Engineer: The target is the beta-grasp domain of a probable glutamine synthetase from Caenorhabditis elegans. The site spans several strands and their neighboring loops.

Target sequence: IQATYVWIDGTGENLRSKTRTFDKLPKRIEDYPIWNYDGSSTGQAKGRDSDRYLRPVAAYPDPFLGGGNKLVMCDTLDHQM

Starting minibinder, 89 residues: GNDDYKGYKPVEMSDMKIKKKGNVIVFATNVKFRYEGDEDPDNYILRSTIIVIKTDKKGRIVKISQIFERVYSESETDDVMDYYLKKYQ

Predicted structure:
């Protein structure tokens, strides 16, 4: 089962996404794992402090992949976590 | 990219605000833009990036919209979010 994490990038203009596979999807949004990504490639960070984190805030049946797959709207967190 | 923002760079994004009414959910984040080389901390443009999601009764997405709104304060962002919550009913 695929969950596609979607977030607003550091330009404030682009939706970005990254897909991960689960054996079993979480039942509640707070049980979806926080996921790190390289903020330098999306304009949200620079240099050695480039890691950023995706915090799931809402999940929906994925309208693009269909089936049991999910689209997950995320807030972004800085490296200070 | 908005061409009206030539020379401005995004320097800060706020935490995401979420408002829901019925089958409409509105997400908003504020982005500060500063002219490159400008060192005045109070001299920036604030713009809301707004995502509207409308669902059916089963929670399936039927519409996604992305909107950019120039704002001058966080309270204005809340007013803009309330507007889109009502509009997409």
């Amino acid at each position: 089962i695929q969950a596609t994490y979607v977030w607003i990038d550091g330009t404030g203009e682009n939706l970005r996404s990254k897909t991960r596979t689960f054996d079993k999807l979480p039942k509640r949004i707070e049980d979806y794992p926080i996921w790190n990504y390289d903020g330098s490639s999306t304009g949200q960070a620079k240099g050695r402090d480039s890691d950023r984190y995706l915090r799931p805030v809402a999940a929906y049946p994925d309208p693009f992949l269909g089936g049991g797959n999910k689209l997950v709207m995320c807030d972004t967190l800085d490296h200070q976590m | 990219g908005n061409d009206d923002y030539k020379g401005y760079k995004p320097v800060e994004m706020s935490d995401m605000k979420i408002k829901k009414k019925g089958n409409v959910i509105v997400f908003a984040t504020n982005v500060k833009f500063r002219y490159e080389g400008d060192e005045d901390p109070d001299n920036y443009i604030l713009r809301s990036t707004i995502i509207v999601i409308k669902t059916d009764k089963k929670g399936r997405i039927v519409k996604i919209s992305q909107i950019f709104e120039r704002v001058y304060s966080e309270s204005e962002t809340d007013d803009v979010m309330d507007y889109y919550l009502k509009k997409y009913q």

How do they meet?

Analyst: Every structure here is predicted, and every judgment about binding is inferred from those structures, with nothing measured. The binder's strands cover target I8, L15, V57, Y60 and M73, with polar contacts to target G12, E13 and D75. Each mutant is built from and compared with the incumbent, the best design so far. Residues belong to the binder unless I call them the target's.

Engineer: What do P10I and M13P do?

Analyst: The modelled interaction is about as strong, so the incumbent stays. Both sit in strand 1, and the binder docks differently. Position 10 leaves target T11 for target V57, M73 and D75, forming a backbone hydrogen bond to the last. Position 13 trades target I8 and G10 for target A58.

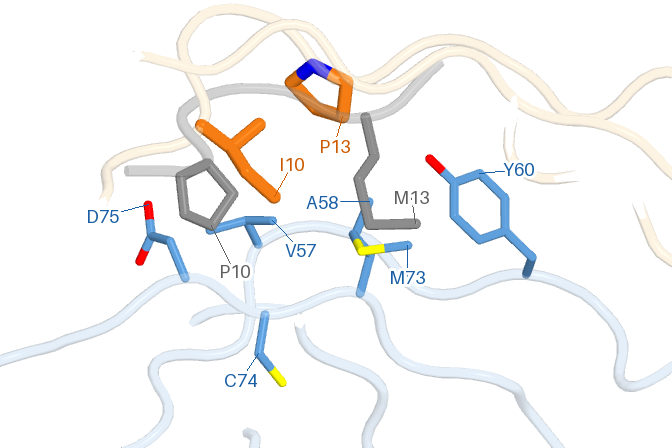
P10I and M13P near target V57, A58, M73 and D75, with the old binder overlaid on the new pose, old side chains gray, new ones orange and target residues blue. Dashes in these pictures mark polar contacts in a single prediction; only those that persist from model to model count as bonds in the text.

Engineer: And G7N with R47M?

Analyst: That is expected to hurt. Loop residue G7 has no steady contact, but R47 in strand 4 forms a salt bridge with target E13. Methionine lacks the positive charge, which may explain why this mutant cannot be placed reliably.

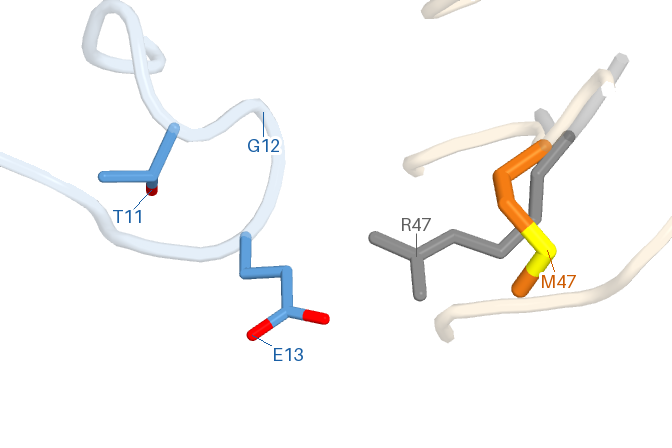
R47M beside target T11, G12 and E13.

Engineer: What about T49L and Q66L?

Analyst: The modelled interaction gets far weaker. T49 in strand 4 and Q66 in strand 5 hydrogen-bond to the backbone of target G12 and E13, respectively. Leucine side chains can make neither bond, and the docking becomes uncertain. Either loss could be responsible.

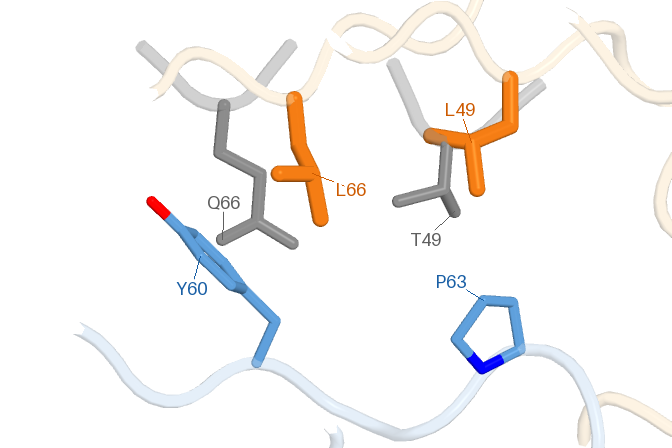
T49L and Q66L near target Y60 and P63, with the old binder overlaid on the new pose.

Engineer: How does F27S with I61L fare?

Analyst: It is expected to reduce affinity. F27 in strand 3 covers target V57, A58 and M73, while loop residue I61 rests against target Y60 and P63. No dependable pose emerges. Small, polar serine probably leaves a hydrophobic patch uncovered, though leucine's different branching may also matter.

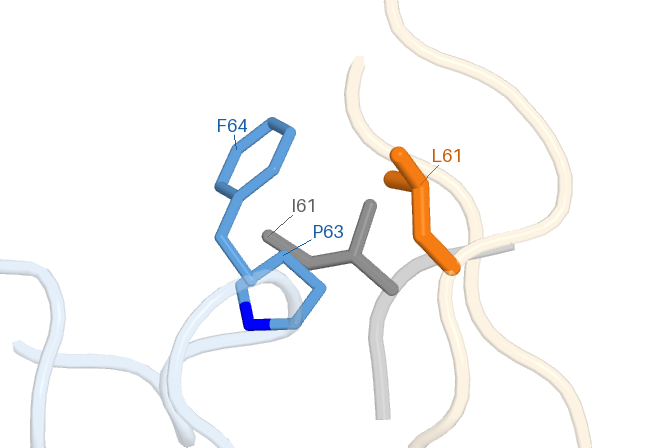
I61L near target P63 and F64, with the old binder overlaid on the new pose.

Engineer: Suppose M13P comes with R47K?

Analyst: The modelled interaction probably gets weaker. Lysine keeps the salt bridge to target E13 and adds a hydrogen bond to the backbone of target T11. However, position 13 moves from target I8 and G10 to target L77 and D78, and P10 loses target T11. Nearby contacts are both gained and lost, leaving the cause unclear.

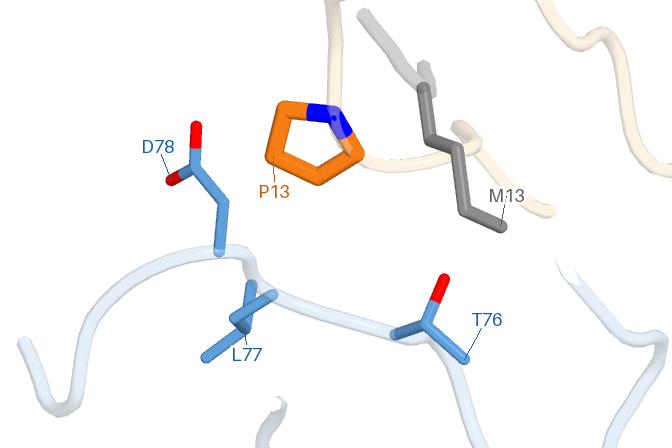
M13P near target T76, L77 and D78, with the old binder overlaid on the new pose.

Engineer: And M13V with Q66R?

Analyst: Those swaps are expected to hurt badly, and the binder's placement is doubtful. Valine has less reach than methionine toward target I8 and G10, and the longer, charged arginine may not reproduce glutamine's bond to the backbone of target E13.

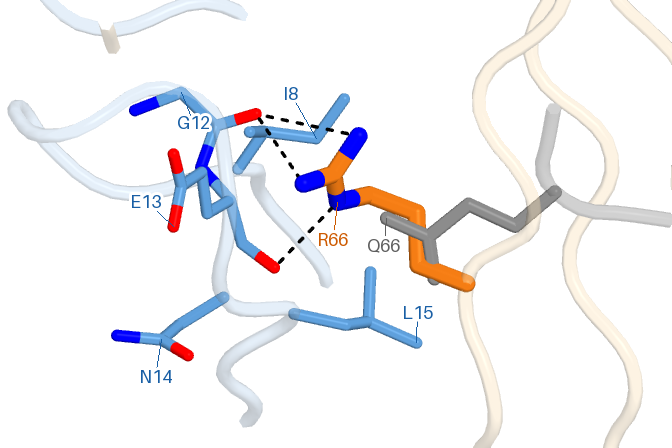
Q66R near target G12, E13, N14 and L15.

Engineer: What happens with R47S and Q66Y?

Analyst: They are expected to reduce affinity. Both original residues engage target E13, one through its charge and one through its backbone. Serine cannot form the salt bridge, and tyrosine may be too bulky to replace glutamine. The resulting pose is unreliable.

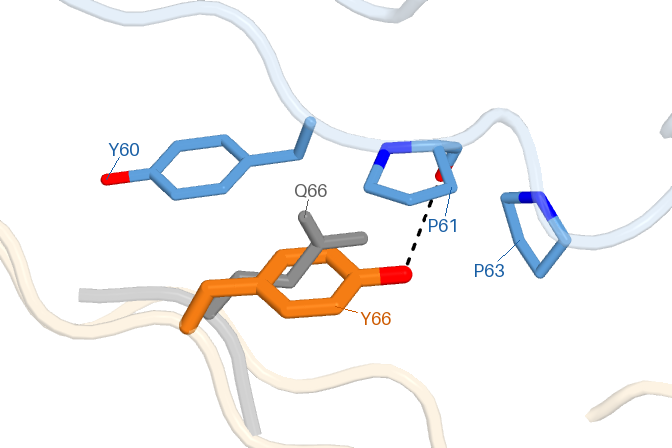
Q66Y near target Y60, P61 and P63, with the old binder overlaid on the new pose.

Engineer: How about I53L and G59L?

Analyst: The modelled interaction gets much weaker, with no clear docking. I53 in strand 4 lies against target Y60 and M73, while G59 only grazes target Y60 and P61. Leucine might fit the first position poorly, or strain a loop that needs glycine's flexibility at the second.

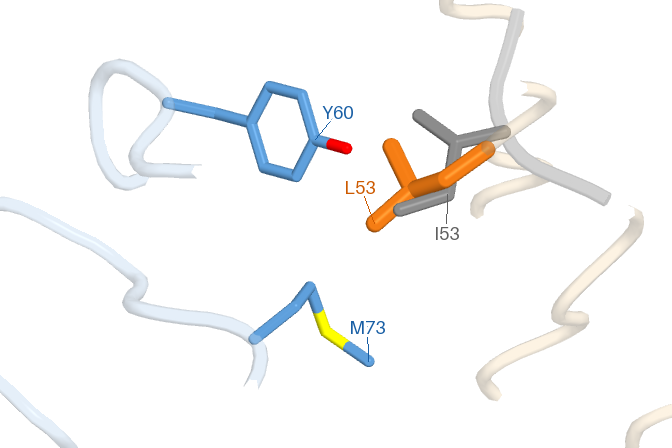
I53L beside target Y60 and M73.

Engineer: What do M13Y and I18Y give?

Analyst: This pair is expected to hurt. M13 meets target I8 and G10, and I18 in strand 2 meets target V57. Aromatic rings may crowd these spots, but the mutant's pose is too uncertain to tell.

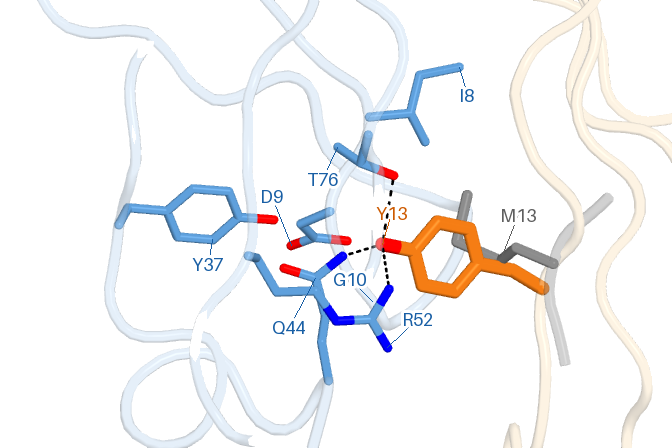
M13Y near target I8, D9, G10 and Y37.

Engineer: And G1N with D15P?

Analyst: That is expected to help, and the mutant becomes the incumbent. Loop residue D15 places a negative charge near target D75, whereas proline is neutral and just brushes it. Relief of repulsion is plausible, since position 1 makes no steady contact either way, but the swaps are not separated.

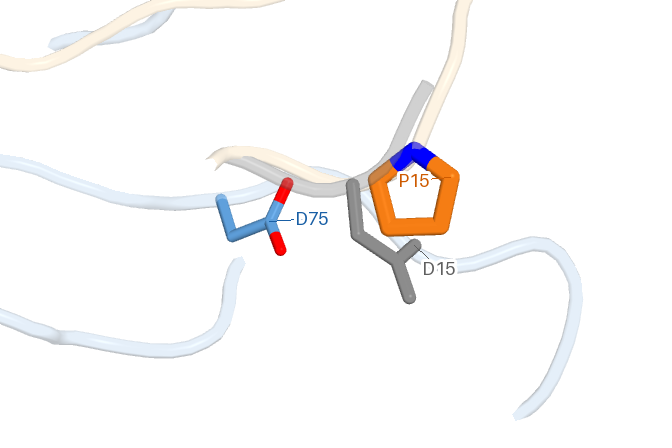
D15P beside target D75.

Engineer: What about M16K and T49Q?

Analyst: They are expected to reduce affinity sharply. Loop residue M16 lies on target C74 and D75, with a backbone hydrogen bond to the latter. Lysine might seem suited to that acid, yet no trustworthy pose results. The charge may disturb packing, or glutamine may be too long for threonine's place by target I8 and G12.

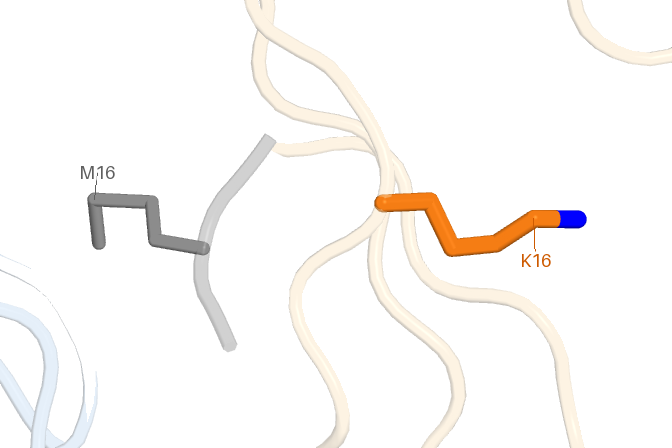
M16K with the old binder overlaid on the new pose and no target residue close enough to draw.

Engineer: How do F27Y and R47M do?

Analyst: The modelled interaction gets far weaker, and the placement is unresolved. R47M again removes the charge that pairs with target E13. Tyrosine adds a hydroxyl at the nonpolar patch of target V57, A58 and M73, where burying it could be costly.

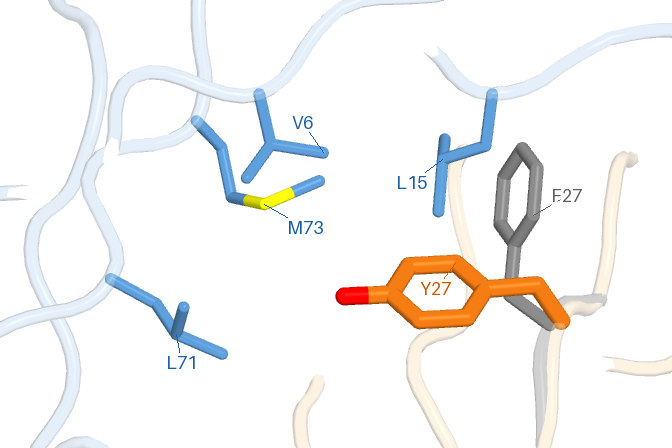
F27Y near target V6, L15, L71 and M73, with the old binder overlaid on the new pose.

Engineer: And F33Y with I64M?

Analyst: These are expected to enhance affinity, and both carry forward. F33 in strand 3 hardly reaches target T11, but tyrosine, with its added hydroxyl, hydrogen-bonds to that residue's backbone. In strand 5, position 64 goes from no steady contact to lightly touching target L15 and M73. P10 also gains target G10. Either swap could contribute.

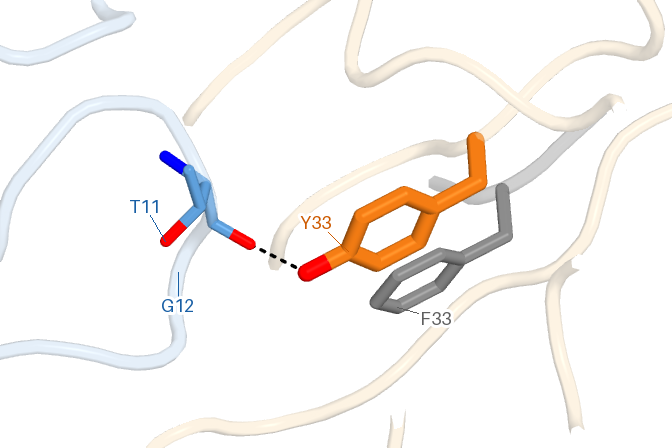
F33Y beside target T11 and G12.

Engineer: What follows from M16R and M64Y?

Analyst: They are expected to hurt greatly. Arginine puts a large charged group where methionine lies against target C74 and D75, and tyrosine puts a rigid ring near target L15 and M73. Either might disrupt the fit, though no reliable pose shows how.

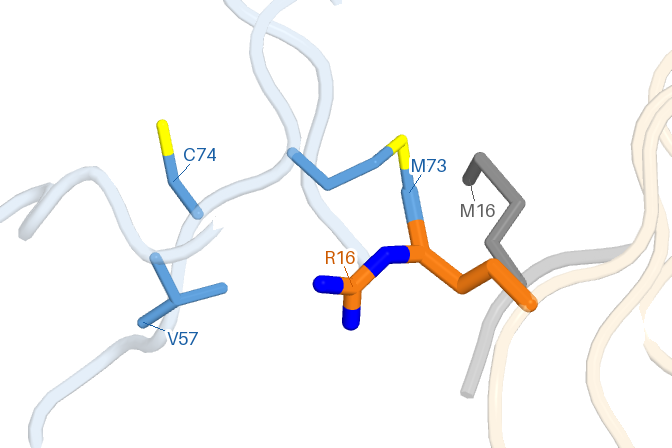
M16R near target V57, M73 and C74, with the old binder overlaid on the new pose.

Engineer: How about P15D with T49N?

Analyst: The modelled interaction gets much weaker. Aspartate restores the like charge near target D75. Asparagine keeps the contact with target I8 and the hydrogen bond to target G12, but loses threonine's packing against that glycine. Contacts with target G10, C74 and A58 also go, so keeping the hydrogen bond seems insufficient.

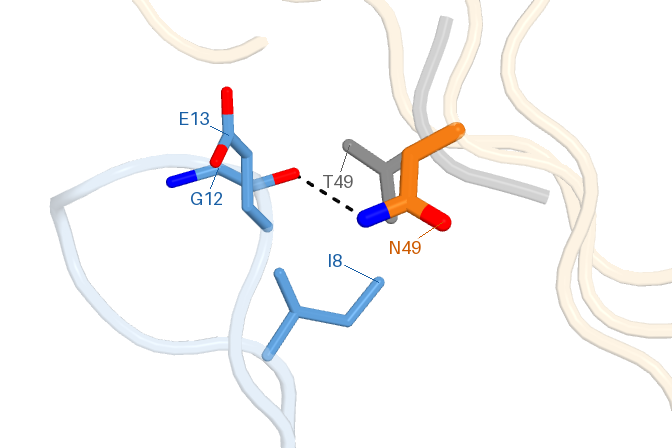
T49N beside target I8, G12 and E13.

Engineer: And M13L with S48P?

Analyst: That is expected to reduce affinity substantially, and the docking is indeterminate. M13 touches target I8, while S48 has no steady target contact. Proline lacks a backbone amide hydrogen and could distort strand 4 between R47 and T49, though leucine may share the blame.

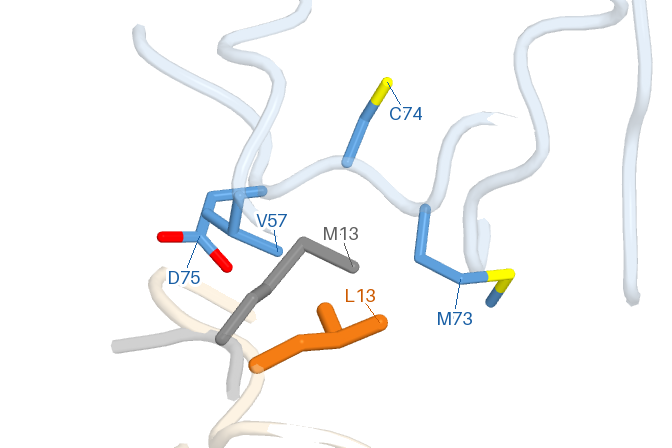
M13L near target V57, M73, C74 and D75, with the old binder overlaid on the new pose.

Engineer: What do I25D and E76D do?

Analyst: The modelled interaction gets stronger, making this the incumbent. In strand 3, aspartate keeps isoleucine's contact with target Y60 and adds a hydrogen bond, as suits a carboxylate beside a tyrosine. I61 gains target L71, while I53 loses target M73. Helix position 76 has no steady contact before or after, so I25D is the likelier contributor.

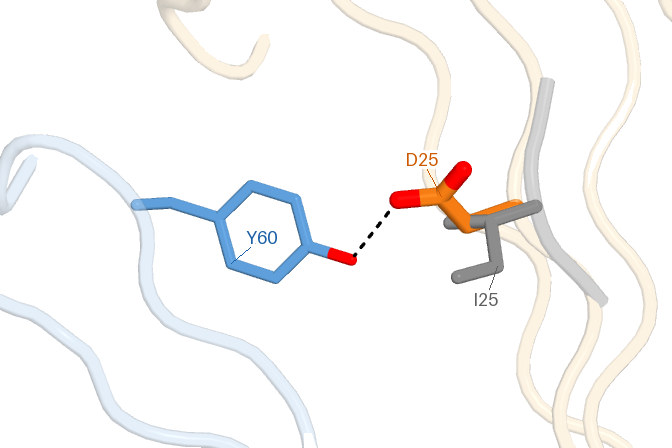
I25D beside target Y60.

Engineer: What about M16L and K87Y?

Analyst: They are expected to leave affinity about unchanged, and neither is kept. Leucine loses target C74 but retains the packing and backbone bond to target D75, suggesting that another nonpolar residue can serve here. Helix position 87 stays out of contact.

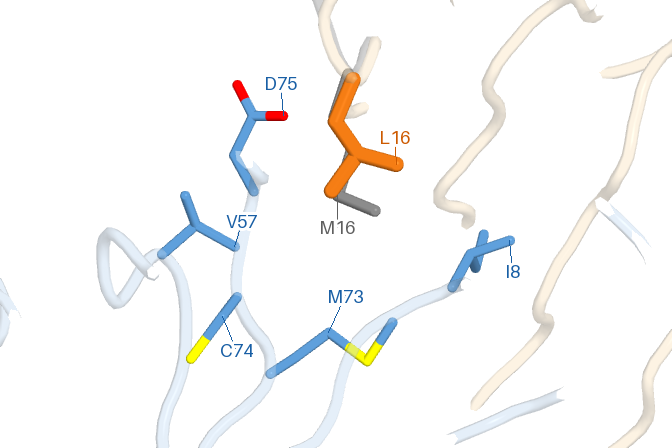
M16L near target V57, M73, C74 and D75.

Engineer: And P15D with Y33F?

Analyst: The modelled interaction holds about level, so the incumbent stays. The like charge near target D75 returns and the bond to target T11 disappears, perhaps offset by new packing from M13 and R47. Neither P15 nor Y33 looks essential here. That also points toward T49N in the earlier loss with P15D, although the background differs.

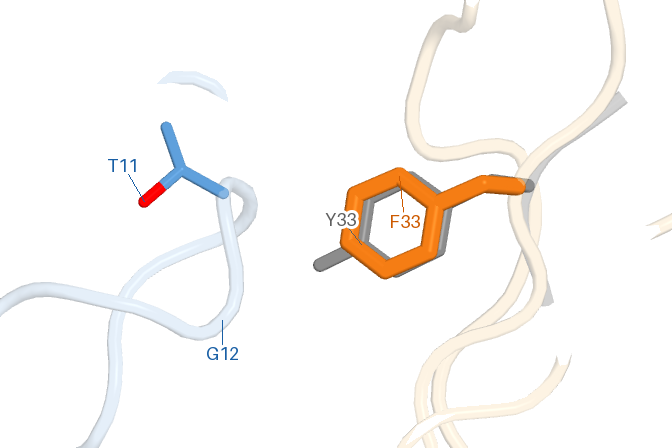
Y33F beside target T11 and G12.

Engineer: Which design comes out best overall?

Analyst: The incumbent carrying G1N, D15P, I25D, F33Y, I64M and E76D. Its modelled interaction is far stronger than the starting design's, and its interface is predicted with confidence.

Final sequence: NNDDYKGYKPVEMSPMKIKKKGNVDVFATNVKYRYEGDEDPDNYILRSTIIVIKTDKKGRIVKMSQIFERVYSESDTDDVMDYYLKKYQ

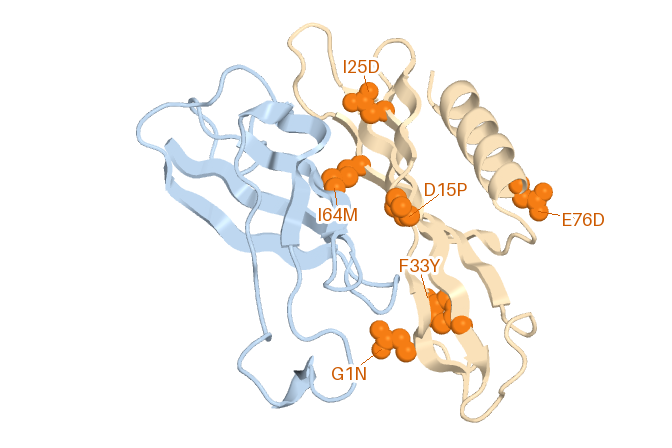
The final complex, with the target pale blue, the binder pale orange and side chains that differ from the start as orange spheres.

Engineer: What does this target want from a binder?

Analyst: The predictions favor nonpolar cover for its strands: F27 over target V57, A58 and M73, I18 on target V57, I51 on target I8 and L15, and I53 and I61 around target Y60. Methionine or leucine suits position 16, whose backbone bonds to target D75.

Along the target loop from G10 to E13, they favor methionine at 13, compact threonine at 49, glutamine at 66 and a positive charge at 47, with arginine the safest choice. A hydrogen-bond acceptor at 25 appears to suit target Y60. Proline at 15, tyrosine at 33 and methionine at 64 accompany predicted gains, though the first two can revert together at little cost.

Because the swaps come in pairs, individual preferences remain inferences. With that limit, the predictions favor avoiding polar replacements at 27, positive charges at 16, neutral residues at 47, larger side chains at 49, replacements for Q66 and proline within strand 4.